User: The target is sporulation protein YabP from Oscillospiraceae: MNENNIQTKPHNVIIDNRRKMELTGVRDVSGFDEQTVSLITEMGGLVIKGTGLHITRLSLDTGDVTVEGNVNAMQYTTAGTPSKGIVSKLFR
The starting design is an 89-residue minibinder: GPGPQQVVRIKAPDGSTHLLNARVDGDYVLLNALKAGVEQPHPPHRRIPLSDPDVKQDVVDFVKENFEEVKSADVKIDGDSIKITVKLN

Structure prediction before any mutation:
């Protein structure tokens, strides 16, 4: 097998009626509660804000996550490792 | 505000990774469980008063009820910080 063509997984986000998010290219989950879901994705850190948020499907080996609830905002961060100070400053 | 979240990663024998989220928020320990590879419209959660004299055992019980991979759990609560360490089968 040729090792010089290692591909990253595509990162896609589908938002259905602001009630359901289907995400691909998710490497890890760094936090989750009813107001905030924090993800590490192939395209950087991603913070989802809302109410009643739940992760209803998780497969980190395939990089797939489904979030349900009321989605109010989503924001990508620039940190390779999430930094809790940077995100809180931008949209509080 | 609420204390820091801890995400505990529980590796299953099939290679999937289950998650436990824990934090202290006010007078309660908040717990959320998430099993990989299944649809969970209502993921298990628990809210346990810090005033409960058995709060640490109640956390251990929640973890063992929801993650068959967990042999034992150690729980440390210090102010608004909770740390859960698990030992797997």
């Amino acid at each position: 097998m040729n090792e010089n063509n290692i591909q990253t997984k595509p990162h896609n986000v589908i938002i259905d009626n602001r009630r359901k998010m289907e995400l691909t290219g998710v490497r890890d989950v760094s936090g989750f509660d009813e107001q905030t879901v924090s993800l590490i994705t192939e395209m950087g850190g991603l913070v989802i804000k809302g109410t009643g948020l739940h992760i209803t499907r998780l497969s980190l080996d395939t990089g797939d996550v489904t979030v349900e609830g009321n989605v109010n905002a989503m924001q990508y961060t620039t940190a390779g490792t999430p930094s809790k100070g940077i995100v809180s400053k931008l949209f509080r | 505000g609420p204390g820091p979240q801890q995400v505990v990663r529980i590796k299953a024998p099939d290679g999937s990774t289950h998650l436990l989220n824990a934090r202290v928020d006010g007078d309660y320990v908040l717990l959320n469980a998430l099993k990989a590879g299944v649809e969970q419209p209502h993921p298990p959660h628990r809210r346990i008063p810090l005033s409960d004299p058995d709060v640490k055992q109640d956390v251990v019980d929640f973890v063992k009820e929801n993650f068959e991979e967990v042999k034992s759990a150690d729980v440390k609560i210090d102010g608004d910080s909770i740390k859960i360490t698990v030992k797997l089968n």
Where do they meet?

Expert: Mainly along two stretches of the target, D28 to E34 and H54 to L58. Binder strands cover target F32, and a binder loop makes backbone hydrogen bonds with target T56 and L58. All structures and binding effects here are computed estimates, untested by experiment.

User: Where does N32W/L34S stand relative to the starting design in binding the target?

Expert: Behind it, by prediction. In binder strand 3, N32 rests against target F32, while L34 fills the space among target F32, I55 and L58. The mutant has no reliable docked structure. Serine may leave that hydrophobic patch uncovered, or tryptophan may crowd it.

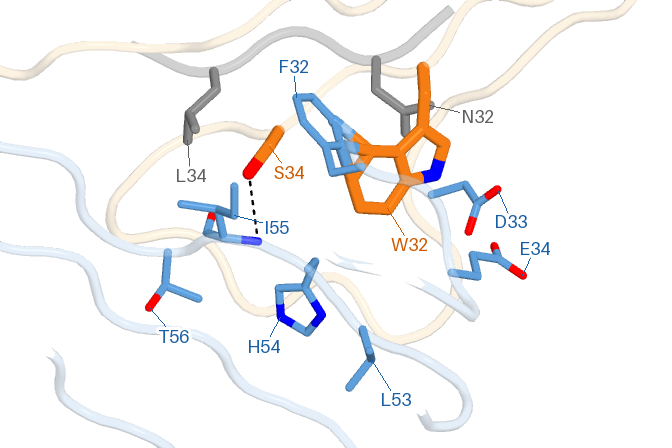
L34S and N32W near target F32, H54 and I55, with old side chains gray, new ones orange and target residues blue. Here and below, any dashes link polar atoms that lie close in one sampled model; some don't hold up in repeat predictions, and the text doesn't count them.

User: What happens to binding with V24I/E39D?

Expert: It likely stays put. Binder position 24, in strand 2, makes no lasting target contact either way. In the binder loop, E39 lies near the like-charged target E68, whereas D39 forms a salt bridge with target R57. That looks attractive but brings no clear gain, so the starting design remains the running best.

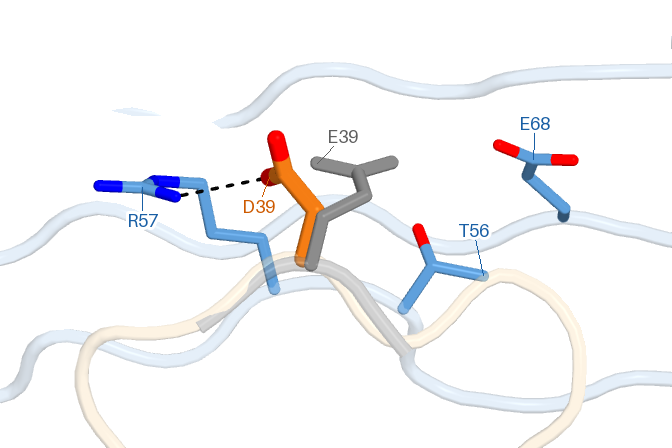
E39D with target T56, R57 and E68.

User: Which binds more tightly, V7T/L34H or the running best?

Expert: The running best is predicted to. Binder V7, in strand 1, and L34 both lie against target F32, and the mutant cannot be placed with confidence. Both replacements add polarity, which probably suits this greasy surface poorly.

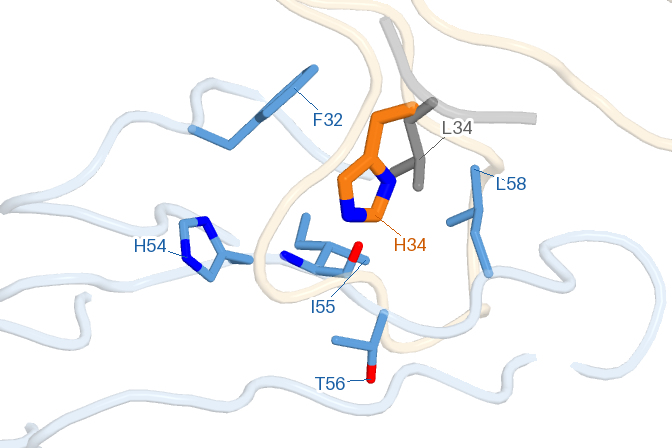
L34H, laid onto the earlier design's pose, with target F32, I55 and L58.

User: Can I order V7W/N32I without losing binding?

Expert: No, binding likely drops. Binder V7 and N32 both touch target F32, and with them replaced the binding mode becomes uncertain. The new side chains are hydrophobic, so shape may be the difficulty: tryptophan is far larger than valine, and isoleucine branches close to the backbone.

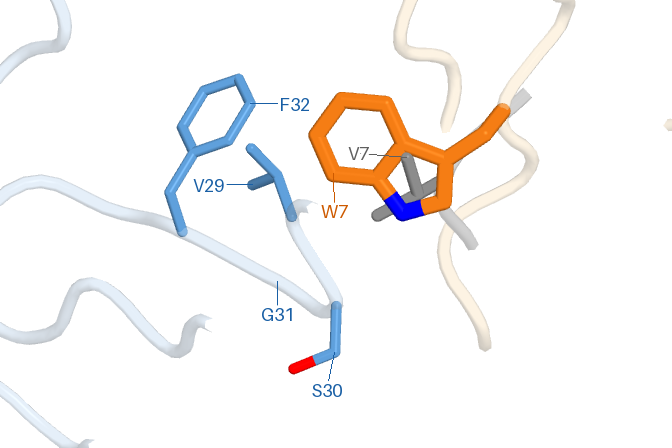
V7W with target V29, S30, G31 and F32.

User: What's the verdict on R9Y/N32L?

Expert: Unfavourable, with weaker predicted binding and no dependable pose. Binder R9, in strand 1, forms a salt bridge with target D28 and a hydrogen bond to the target V29 backbone. Tyrosine cannot supply that charge, a plausible cost, though leucine at binder 32 also changes the contact with target F32.

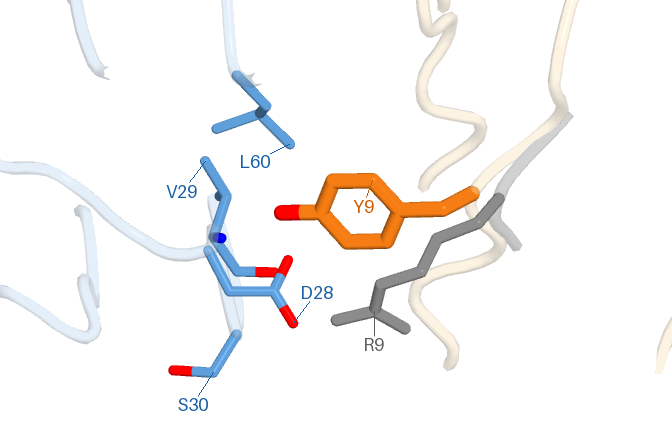
R9Y, laid onto the earlier design's pose, with target D28, V29 and S30.

User: Would G37W/Q40T help or hurt the interaction?

Expert: Hurt, the prediction says. Binder loop residues G37 and Q40 pair backbone to backbone with target L58 and T56, respectively. The mutant finds no convincing placement. Side chains influence which shapes a backbone can adopt, so either mutation could disturb that pairing.

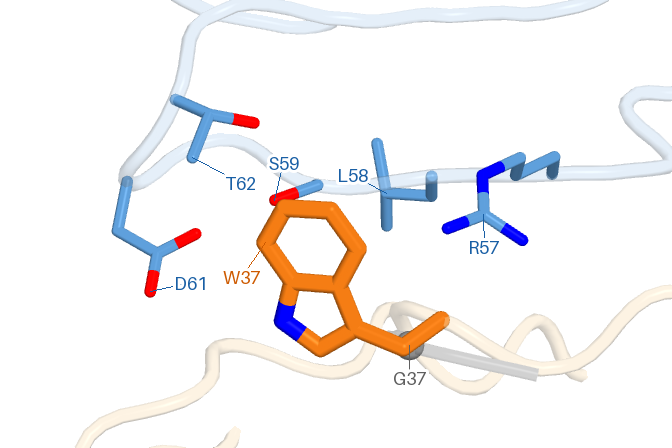
G37W, laid onto the earlier design's pose, with target R57, L58 and S59.

User: Where does A36L/G37L stand against the running best?

Expert: It is predicted to fall behind. In the binder loop, A36 touches target L58 and G37 bonds to its backbone. With two leucines there, the docking is unresolved. This close approach may leave little room, or may need glycine's flexibility.

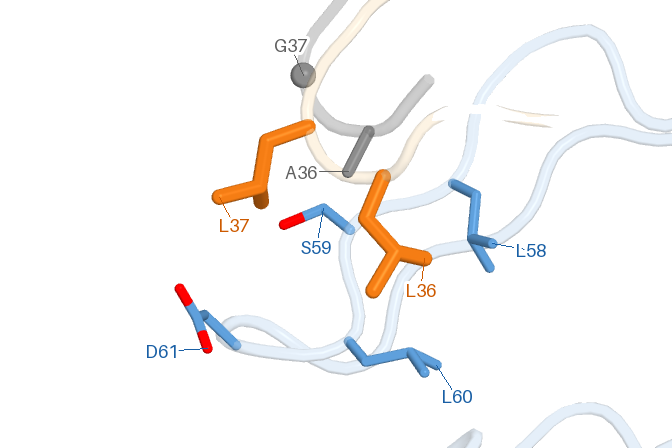
A36L and G37L with target L58, S59 and L60.

User: What does T17N/N32T do to binding?

Expert: It likely stays about the same. Binder position 17, in strand 2, only grazes target L58 before and after. Binder T32 keeps asparagine's contact with target F32, suggesting that a small polar residue is tolerated. Binder Q5 gains contacts with target G31 and D33, without a net benefit, so the starting design stays.

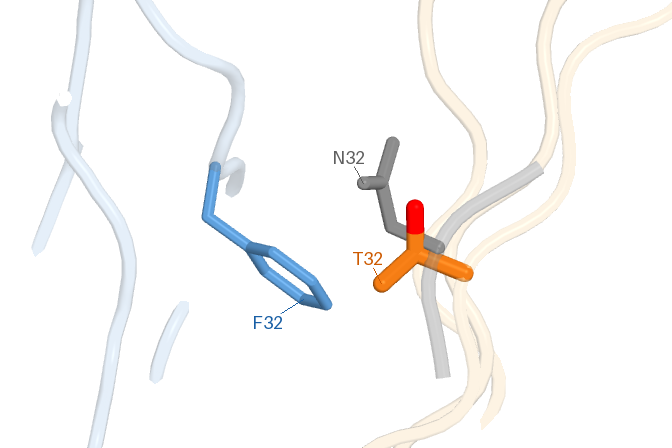
N32T with target F32.

User: Compare Q40N/H45R with the running best: which binds more tightly?

Expert: The mutant, by a large predicted margin. The shorter binder N40 keeps the loop's backbone bond with target T56 and now also nestles against that residue. In binder strand 4, H45 has no stable target contact, but R45 reaches target E34 and forms a salt bridge. Meanwhile, binder Q5 trades its bond to the target F32 backbone for contact with G31, and binder E39 is no longer near target E68. Either mutation could drive the gain, and both carry forward into the new running best.

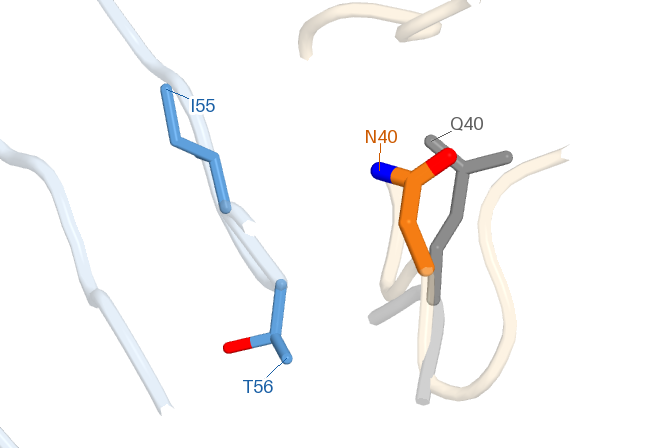
Q40N with target I55 and T56.

User: Can I order Q5N/V63I and still keep binding?

Expert: Yes, predicted binding improves greatly, and this becomes the running best. Binder Q5, in a loop near the N-terminus, touches target G31 and hydrogen-bonds to target D33; N5 keeps only the G31 contact. Binder position 63, in helix 1, stays off the interface, and binder V7 loses contact with target F32. These contacts don't explain the gain.

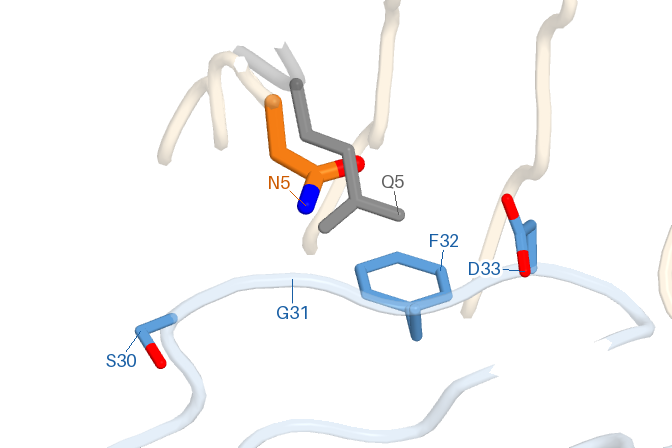
Q5N with target S30, G31, F32 and D33.

User: What's the verdict on N32H/V38L?

Expert: Unfavourable: modelled binding weakens. Binder N32 now touches target F32 and D33 and hydrogen-bonds to target E34. Histidine keeps all that and adds packing with E34, while binder loop position 38 only brushes target T56 and R57 with either residue. However, binder N40 loses a hydrogen bond to the target T56 backbone, so the larger side chains may shift the loop.

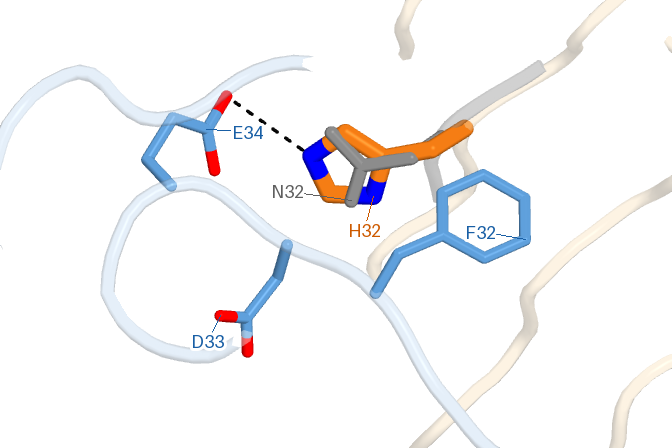
N32H with target F32, D33 and E34.

User: Would V38L/R45K help or hurt?

Expert: It is expected to hurt a great deal. Binder L38 remains marginal to target T56 and R57, and binder K45 retains the packing and salt bridge with target E34, so the contacts offer no clear reason. Arginine's broad, flat tip may hold glutamate better than lysine does, but V38L appears in both this mutant and the previous one and could be responsible.

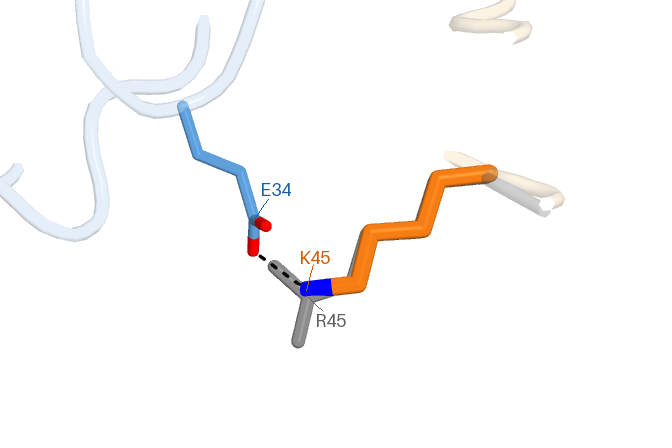
R45K with target E34.

User: How does E39M/R45E stand relative to the running best?

Expert: Far behind in predicted binding. In the running best, binder E39 forms a salt bridge with target R57, whereas methionine merely leans on it. Binder E45 replaces the salt bridge to target E34 with two neighbouring negative charges. Binder N40 also loses a bond to the target T56 backbone. Giving up both charge pairs probably explains much of the drop.

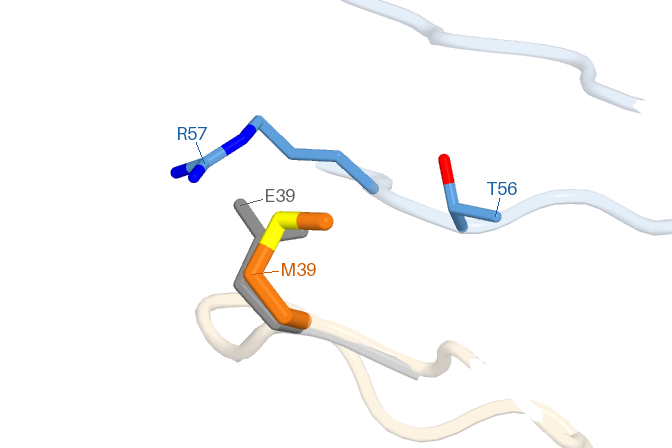
E39M with target T56 and R57.

User: What happens to binding with N5W/A36S?

Expert: It likely falls sharply. Binder N5 touches only target G31, while tryptophan spreads over target G31, F32, D33 and T36. Binder A36 hardly reaches target L58, while serine presses against it and bonds to its backbone. Yet binder N21 loses contact with target G31, and binder N32 with target D33. The new contacts may come at the expense of a better fit.

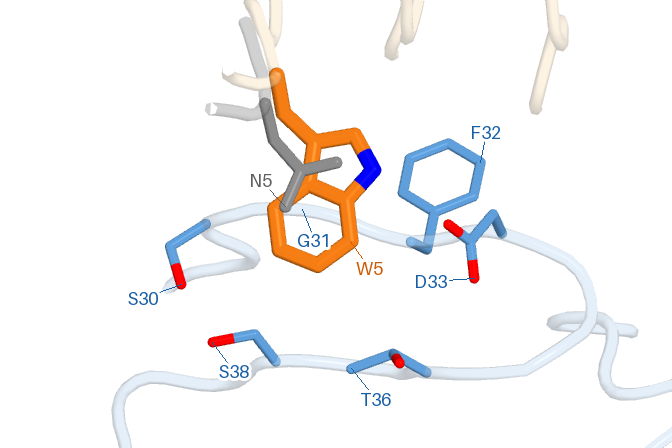
N5W with target G31, F32, D33 and T36.

User: Which holds the target more tightly, N40T/P43L or the running best?

Expert: The running best, by a wide computed margin. Binder N40 packs against and hydrogen-bonds with target T56; threonine loses all of this and just skims target H54. Binder loop residue P43 rests on H54, and leucine keeps that contact while adding packing and a backbone bond with target E34. But binder G37 and P41 lose their backbone bonds to target L58 and H54, suggesting that the loop slips out of alignment.

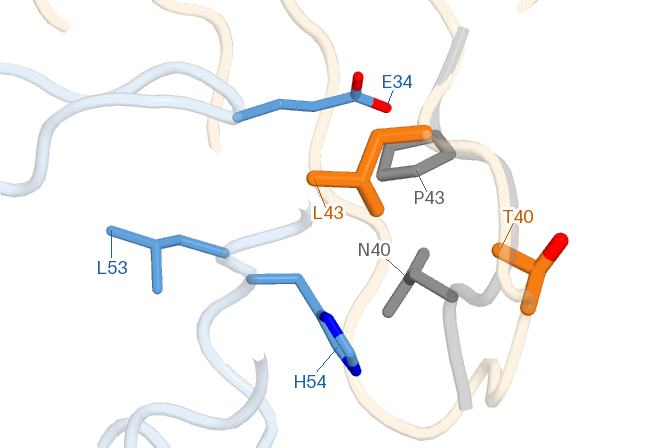
N40T and P43L with target E34, L53 and H54, the old binder laid onto the new pose.

User: Can I order L19E/N40Q without giving up binding?

Expert: No, binding likely drops steeply, and no trustworthy pose emerges. Binder L19, in strand 2, sits against target V29, F32 and L58, where burying a glutamate should be costly. N40Q also restores the longer starting residue beside target T56, so the two effects cannot be separated.

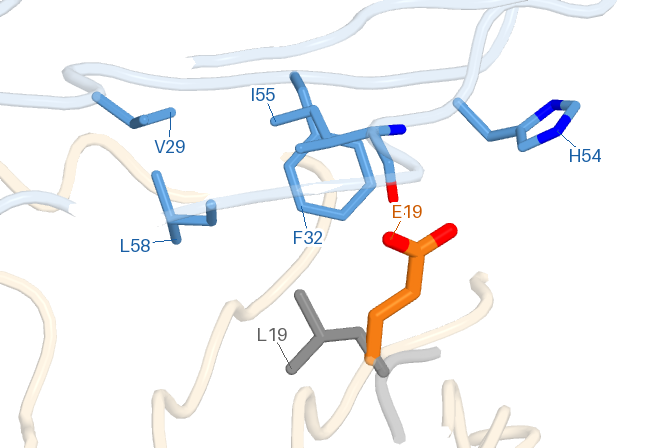
L19E with target V29, F32 and L58.

User: What's the verdict on N32M/P41L?

Expert: Strongly unfavourable, by prediction. Binder M32 still touches target F32 and D33 but loses asparagine's hydrogen bond to target E34. Binder loop position 41 keeps its backbone bond with target H54, though leucine lacks proline's rigidity. The missing bond or a looser loop could contribute.

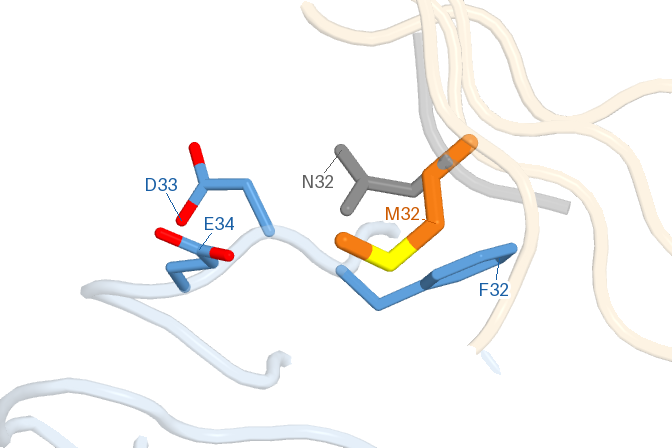
N32M with target F32, D33 and E34.

User: Would A33I/L34V help or hurt?

Expert: Help, according to the prediction, making it the new running best. In binder strand 3, position 33 only grazes target F32 with either residue, and V34 covers target F32, I55 and L58 just as leucine does. Contacts alone don't explain the gain. Both new residues branch at the beta carbon, which favours strands and may steady this one.

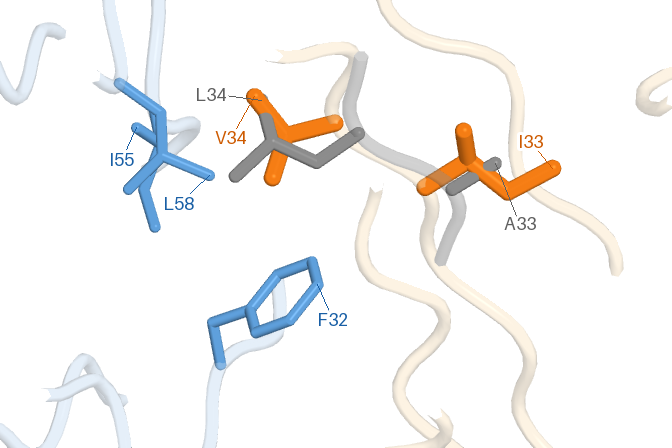
A33I and L34V with target F32, I55 and L58.

User: Which design comes out best overall?

Expert: That one, which carries Q5N/A33I/L34V/Q40N/H45R/V63I. Its interface is confidently modelled, and its predicted binding is far better than the starting design's.
Its sequence is: GPGPNQVVRIKAPDGSTHLLNARVDGDYVLLNIVKAGVENPHPPRRRIPLSDPDVKQDVVDFIKENFEEVKSADVKIDGDSIKITVKLN

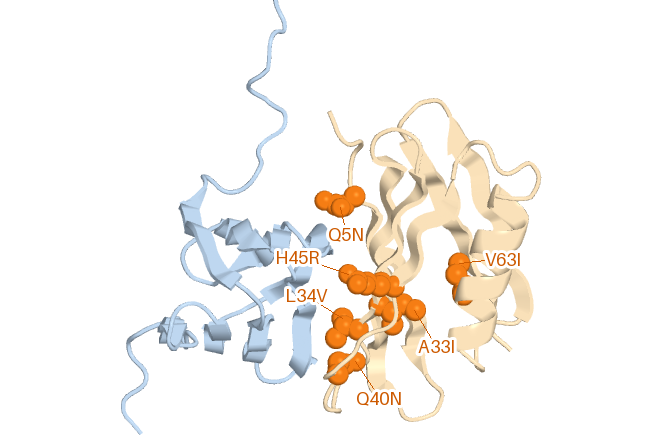
The whole final complex, with the target pale blue, the binder pale orange and side chains that differ from the start as orange spheres.

User: What does this target want from a binder?

Expert: The predictions favour a compact hydrophobic centre ringed by polar contacts, though mutations come in pairs, so individual preferences are inferences. Binder L19 and V34 cover target V29, F32, I55 and L58 between them. Binder N21 and N32 add small polar side chains beside target F32, hydrogen-bonding to its backbone and to target E34, respectively.

Around that centre, the favoured design matches charges: binder R9 with target D28, R23 with target D33, R45 with target E34, and E39 with target R57. Its loop follows target H54 to L58, with binder G37 and N40 pairing with the target backbone and binder P43 resting on H54.

The predictions argue against polar or charged residues at binder 19 and 34, bulky ones at binder 5, 7, 32 and 37, an acid facing target E34, and changes that loosen the loop's backbone pairing, even when they add contacts elsewhere.